# Substitutions in a minibinder against the Comamonas terminase small subunit

The starting design is a helical minibinder of 81 residues that lies against the helices of its target, the terminase small subunit from Comamonas.

Starting design: MDEKDIDRIVEIFKNALYNNGGIFPPDEKEELYEILSKESLEEQILFKKYMFSTFISILLNKDGDEDEDEKIIRKAIKKLS

Target, possibly one domain of the protein: MNHCRPYEEGETLKDGFDTLDAFTRLHERTGTEDDFLRVSAALNVAMARAADIDQKLVDLIAPSHDVMNALRERYEQTKVMRLTPDEIAPVAEALNYAQTIMDASSPQQMLEAHNTVTRVQAEQARTKAKEKNHAG

A model of the two together, with the target as the first chain:
Amino acid sequence: MNHCRPYEEGETLKDGFDTLDAFTRLHERTGTEDDFLRVSAALNVAMARAADIDQKLVDLIAPSHDVMNALRERYEQTKVMRLTPDEIAPVAEALNYAQTIMDASSPQQMLEAHNTVTRVQAEQARTKAKEKNHAG
Amino acid sequence: MDEKDIDRIVEIFKNALYNNGGIFPPDEKEELYEILSKESLEEQILFKKYMFSTFISILLNKDGDEDEDEKIIRKAIKKLS
Repeated sequence: MNHCRPYEEGETLKDGFDTLDAFTRLHERTGTEDDFLRVSAALNVAMARAADIDQKLVDLIAPSHDVMNALRERYEQTKVMRLTPDEIAPVAEALNYAQTIMDASSPQQMLEAHNTVTRVQAEQARTKAKEKNHAG
Repeated sequence: MDEKDIDRIVEIFKNALYNNGGIFPPDEKEELYEILSKESLEEQILFKKYMFSTFISILLNKDGDEDEDEKIIRKAIKKLS
């Protein structure tokens, strides 16, 4: 059964160009939390899929993960959601690799990558909840 | 994809790049989706692949000029035909 695919008709184009706009807002202007989440999700899904293809692809995307974490931390302090000049190229290159990975992958493979990211995020949320309880 | 649609897509991309700071105006994004909805899902995926990569490359490349960028955009679109 192939329902719940992230790349159903029309959704692929809209998702891609919405991601491009989100990146451009983080790059050229001040973005929103939604812009951050959209770019982060694209990079995370691509990295999950890359792990099934070749570790070298994961390594090519990984620097963008560090950049996005730095942006998140900076946003918590400044409330400005903007990439610094040094951060732009790593994110842009990783998004290019993400597009190439998606092009090399079937819709089912991308669905599996999306499901992997969702599972990892749920595990992280449970872990964070446990840490709060122990602290509290 | 006919030549009129290709010309319009190129115009939308150039407007985003040179007149709107790299952002696609919402009405032009809807027009882009409408043009591309006539193509198969596979062609829509390929369009996203080539144009996303092409757009980012142009956005980051300060040495390009508008005429050269247009040639690159047209070349990417024609790979879909």

The binder's third helix runs past target L13, G16 and L20, while side chains from its first two helices and the loop between them gather around target F17 and D21. Residues belong to the binder unless identified as the target's. All structures and outcomes here are computed, so they are plausible but have not been measured. Each trial is compared with the baseline, the best design up to that point.

## I23V

Loop residue I23 rests against target D21 and T24. Is the I23V variant predicted to be the better binder?

Yes, and it becomes the baseline. Valine keeps both contacts and adds target R25, perhaps because a shorter branched side chain lets the loop settle closer.

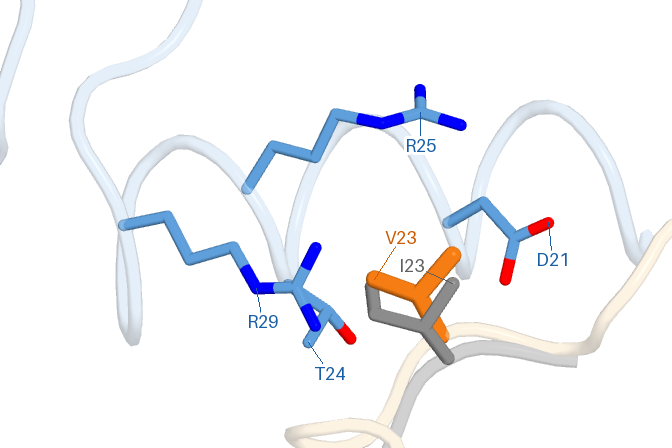
I23V beside target D21, T24, R25 and R29, with the old side chain gray, the new one orange and target residues blue. Each close-up shows one of several predicted models, with close polar atoms joined by dashes; the text follows the consensus of the predictions, so the two can differ.

## F24L and L60F

Loop residue F24 touches target F17 and makes a backbone hydrogen bond to target D21, while L60 in helix 3 meets target I88 and A92. Is the F24L, L60F variant worse at binding than the baseline?

Yes, it is predicted to be worse. L24 keeps the old contacts, and F60 trades target A92 for target F23 and H27. Either a lost ring at 24 or added bulk at 60 could be responsible.

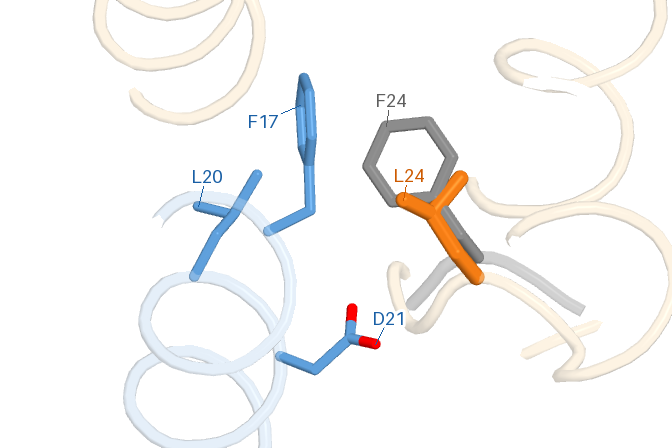
F24L beside target F17, L20 and D21.

## K29Q and S53T

K29 in helix 2 forms salt bridges with target D18 and D21, and S53 in helix 3 grazes target N96. Would K29Q with S53T make the binder better?

Probably not; it looks far worse. The variant cannot be placed reliably on the target. Losing the positive charge is a plausible cause, though the threonine may contribute.

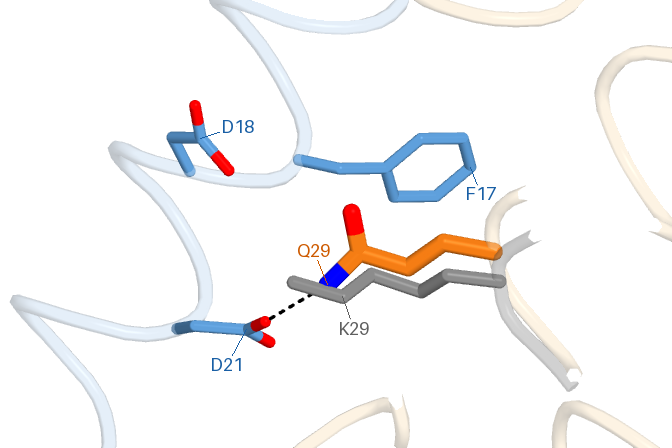
K29Q beside target F17, D18 and D21.

## Q44M

Q44 in helix 3 lies against target L13. Is the Q44M variant predicted to bind better?

No, it is predicted to be far worse, with no dependable binding arrangement. Methionine would seem to suit a neighboring leucine, so the contacts do not explain this result.

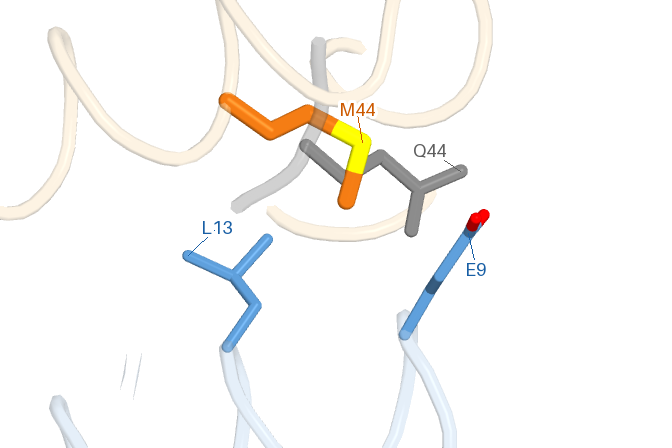
Q44M beside target E9 and L13.

## I56S

I56 in helix 3 sits against target L20 and A92. Is the I56S variant worse at binding than the baseline?

Yes, it is modelled as worse. Serine only brushes target L20 and F23, and F52 loses touch with target G16 and Q99. A small polar side chain probably leaves this hydrophobic patch underfilled.

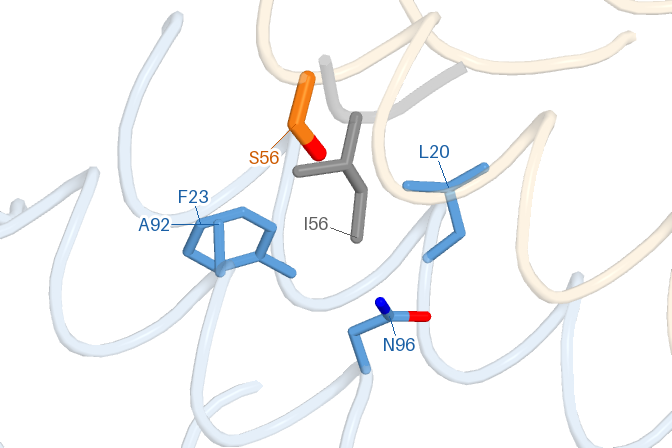
I56S beside target L20, F23, A92 and N96.

## F13W and K48N

F13 in helix 1 touches target F17. K48 in helix 3 lies along target T12, L13, G16 and Q99, with a hydrogen bond to the last and a salt bridge to target D103. Would F13W with K48N improve the binder?

Probably not; it looks far worse, and no trustworthy placement emerges. Tryptophan may crowd its site, and asparagine lacks lysine's reach and charge, but their effects cannot be separated.

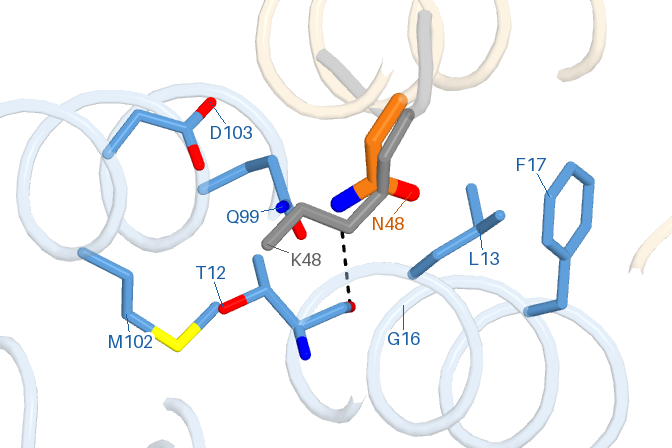
K48N beside target T12, L13, G16, Q99 and D103.

## K49Q and S53P

In helix 3, K49 rests on target D103 and S53 skims target N96. Is the K49Q, S53P variant predicted to be the better binder?

Yes, and both substitutions join the baseline. Q49 lightly touches target T100 and D103, as P53 does target N96. Elsewhere, Y33 gains target F17 and K48 gains hydrogen bonds to target T12, although K48 and F52 give up some packing. The benefit may come indirectly, from a reseated helix.

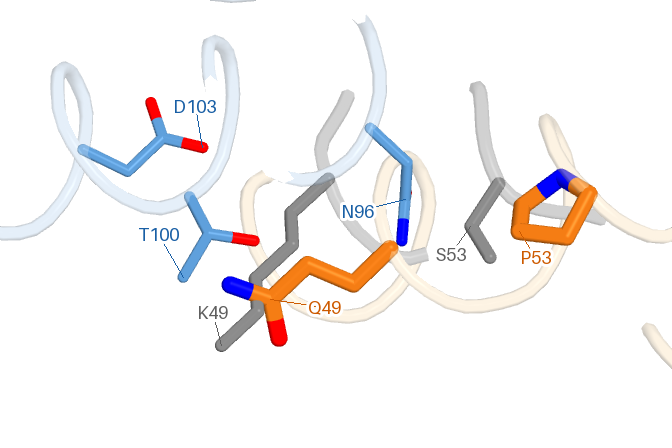
K49Q and S53P beside target N96, T100 and D103.

## F24Y

F24 now presses against target F17 and D21, keeping its backbone hydrogen bond. Is the F24Y variant worse at binding than the baseline?

Yes, it is computed to be worse. Tyrosine retains the hydrogen bond and target F17 but stops packing against target D21. V23 loses target R25, while N20 gains a backbone hydrogen bond to target R29. The added hydroxyl seems to nudge the loop.

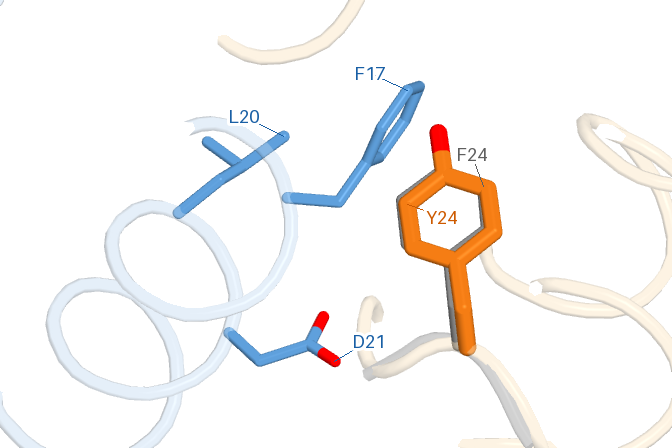
F24Y beside target F17, L20 and D21.

## K29L and I45L

K29 touches target F17 and pairs with target D18 and D21, while I45 in helix 3 meets target D103. Would K29L with I45L make the binder better?

Probably not; it looks far worse. L29 keeps target F17 but forms no salt bridges, L45 only grazes target T12 and D103, and K48 loses its hydrogen bonds to target T12. As with K29Q, the missing charge is a likely cause, though neither trial isolates it.

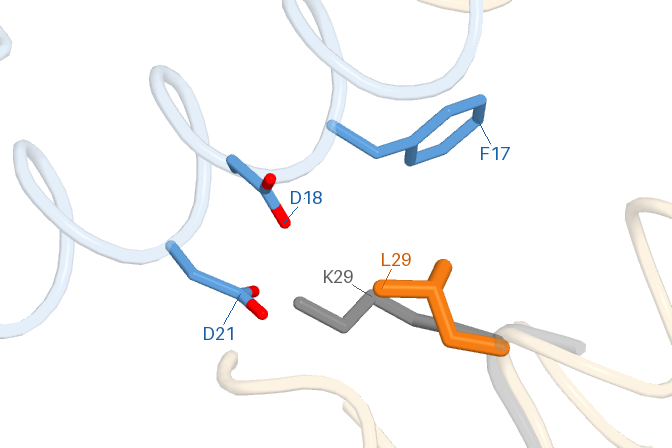
K29L beside target F17, D18 and D21.

## L32K and Y33M

In helix 2, L32 touches target F17, and Y33 covers target L13, K14 and F17. Is the L32K, Y33M variant predicted to bind better?

No, it is predicted to be far worse, and its position on the target is uncertain. Placing a charge beside a hydrophobic ring, removing tyrosine's broad face, or both, may spoil the fit.

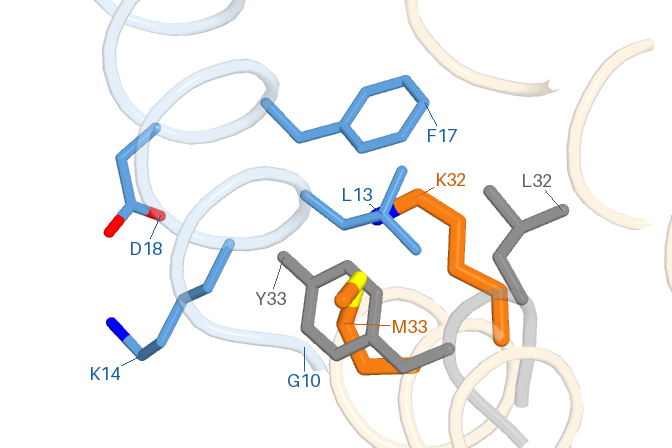
L32K and Y33M beside target L13, K14, F17 and D18.

## F52I and L59Q

In helix 3, F52 contacts target G16, F17 and L20, and L59 contacts target T24, H27 and E28. Is the F52I, L59Q variant worse at binding than the baseline?

No, it is predicted to be better, and both substitutions carry forward. I52 reaches the same residues with less bulk, Q59 hydrogen-bonds to target T24, and P53 settles against target N96. I56 and L60 lose some packing. The smaller side chain, the new polar bond, or both may account for the gain.

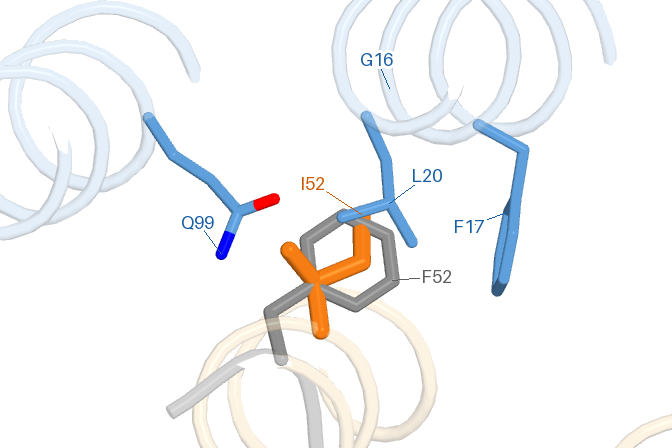
F52I beside target G16, F17, L20 and Q99.

## F55H and Q59L

F55 in helix 3 leans on target L20, and Q59 bonds to target T24. Would F55H with Q59L improve the binder?

Probably not; it looks about the same, so the baseline stays. Histidine still meets target L20, and leucine exchanges the hydrogen bond for packing against target T24, H27 and E28. Both positions may be tolerant, or the effects may cancel.

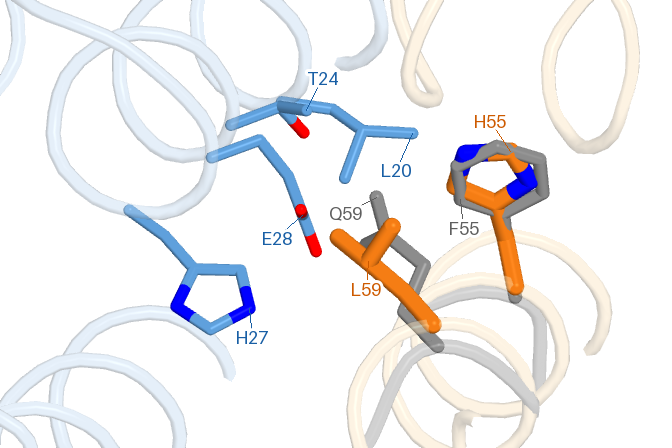
F55H and Q59L beside target L20, T24, H27 and E28.

## K79A

K79 in helix 4 has no consistent contact with the target. Is the K79A variant predicted to be the better binder?

No, it is predicted to be comparable and is not kept. Alanine makes no lasting contact either, which probably explains the indifference.

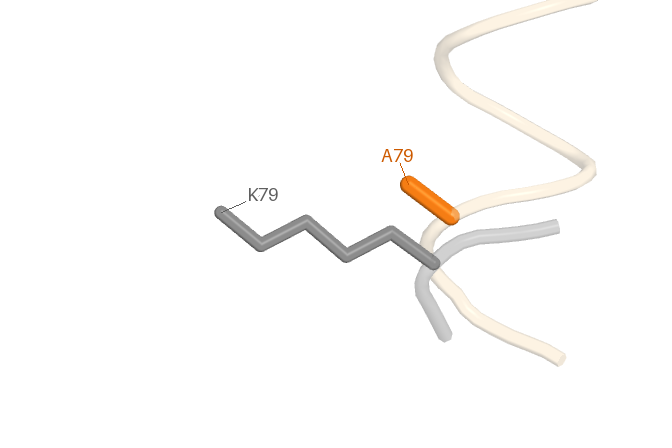
K79A, with no target residue near enough to draw.

## K48S

K48 spans target T12, L13, G16 and Q99, with a backbone hydrogen bond to the last and a salt bridge to target D103. Is the K48S variant worse at binding than the baseline?

Yes, it is expected to be worse. Serine retains only target L13, and Y33 loses target F17. Lysine's long chain and charged tip appear suited to linking the two target helices.

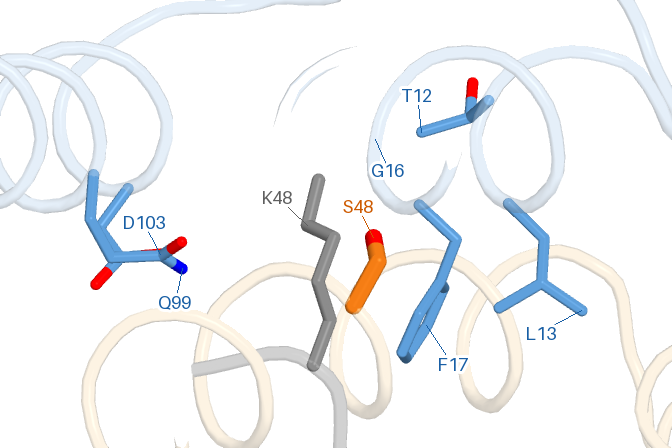
K48S beside target T12, L13, G16, Q99 and D103.

## Y33K and I52V

Y33 covers target L13, K14 and F17, and I52 meets target G16, F17 and L20. Would Y33K with I52V make the binder better?

Probably not; it looks far worse, with no reliable complex. The new lysine may be repelled by target K14, and valine may be too small. Both variants lacking Y33 fare badly, but each carries a second substitution.

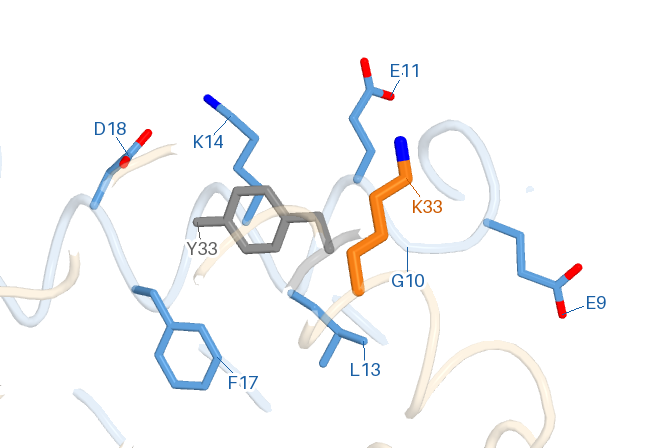
Y33K beside target L13, K14 and F17.

## F24I and F47M

F24 lies against target F17 and D21, and F47 in helix 3 also touches target F17. Is the F24I, F47M variant predicted to bind better?

No, it is predicted to be far worse, and the binder shifts. M47 keeps target F17, but I24 moves to target L20 and loses the backbone hydrogen bond, while V23 leaves target D21 and T24. Isoleucine's branching may distort the loop, though methionine could share the blame.

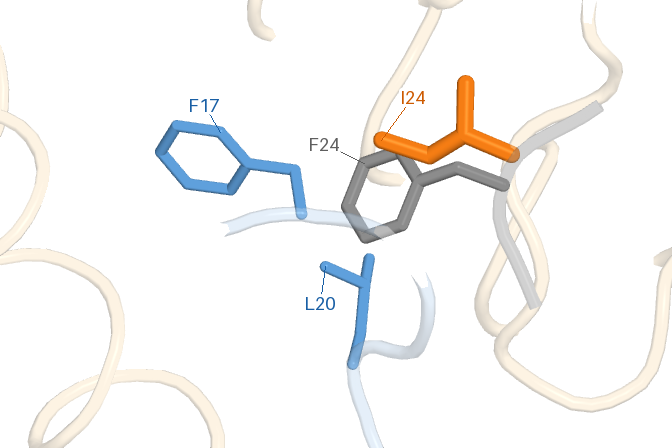
F24I beside target F17 and L20, with the old binder overlaid on the variant's pose.

## F13Y and K48F

F13 touches target F17, and K48 stretches from target T12 to its salt bridge with target D103. Is the F13Y, K48F variant worse at binding than the baseline?

Yes, it is predicted to be far worse and finds no convincing placement. Phenylalanine cannot replace the salt bridge, and tyrosine's hydroxyl may fit poorly at 13. Either could contribute.

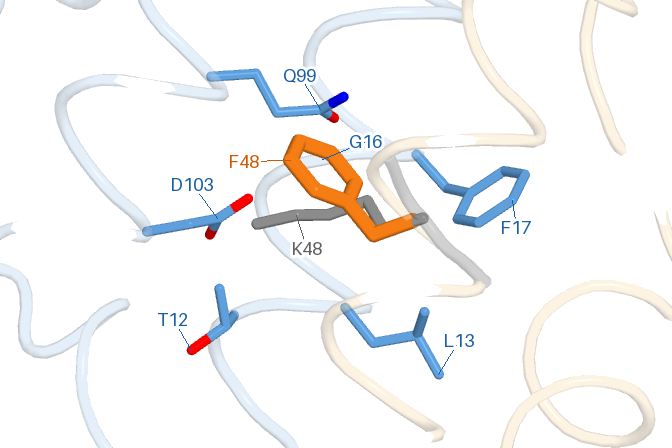
K48F beside target T12, L13, Q99 and D103, with the variant overlaid on the earlier design's pose.

## F24D

F24 sets its ring against target F17 and D21. Would F24D make the binder better?

Probably not; it looks far worse, and how it would sit is unclear. Aspartate removes the ring and brings negative charge near target D21, which likely adds repulsion to lost packing.

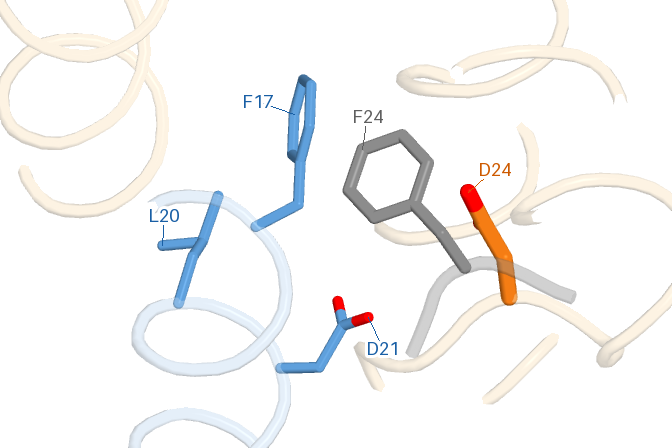
F24D beside target F17, L20 and D21.

## V23A and P53S

V23 contacts target D21, T24 and R25, and P53 rests on target N96. Is the V23A, P53S variant predicted to be the better binder?

No, it is predicted to be worse. A23 only skims target D21, T24 and R29, and S53 hardly reaches target N96. Looser packing at either site could explain the decline.

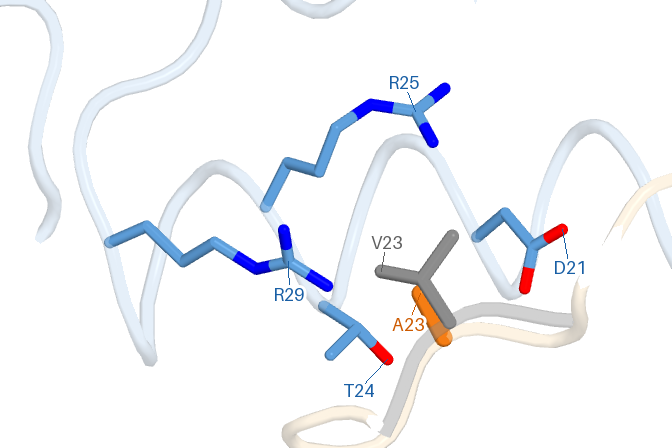
V23A beside target D21, T24, R25 and R29.

## The resulting design

The best design carries I23V, K49Q, F52I, S53P and L59Q. It is predicted to bind far better than the start, and its interface is modelled with confidence.

Final sequence: MDEKDIDRIVEIFKNALYNNGGVFPPDEKEELYEILSKESLEEQILFKQYMIPTFISIQLNKDGDEDEDEKIIRKAIKKLS

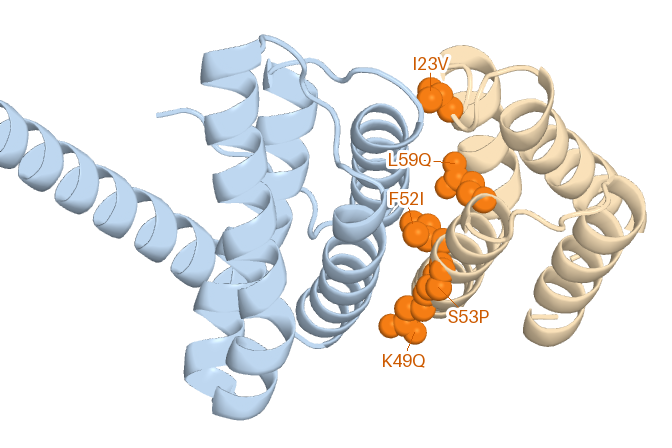
The final complex, with the target pale blue, the binder pale orange and side chains that differ from the start as orange spheres.

## What this target wants from a binder

The predictions favor a largely hydrophobic cover over target L13, F17 and L20, supplied by binder F13, F24, L32, Y33, L36, F47, I52, F55 and I56. Phenylalanine is preferred at 24, where even tyrosine does worse. Valine suits 23, and isoleucine suits 56 better than serine does.

Around that core, they favor lysine at 48, reaching target D103, and probably at 29, facing target D18 and D21. Q49 with P53, and I52 with Q59, are supported as pairs, with the glutamines ultimately hydrogen-bonding to target D103 and T24. Position 79, and possibly 55 and 59, leave room for variation.

The predictions argue against removing the interface lysines, putting charges into the hydrophobic cover, shrinking packed side chains to serine or alanine, and replacing Q44 with methionine.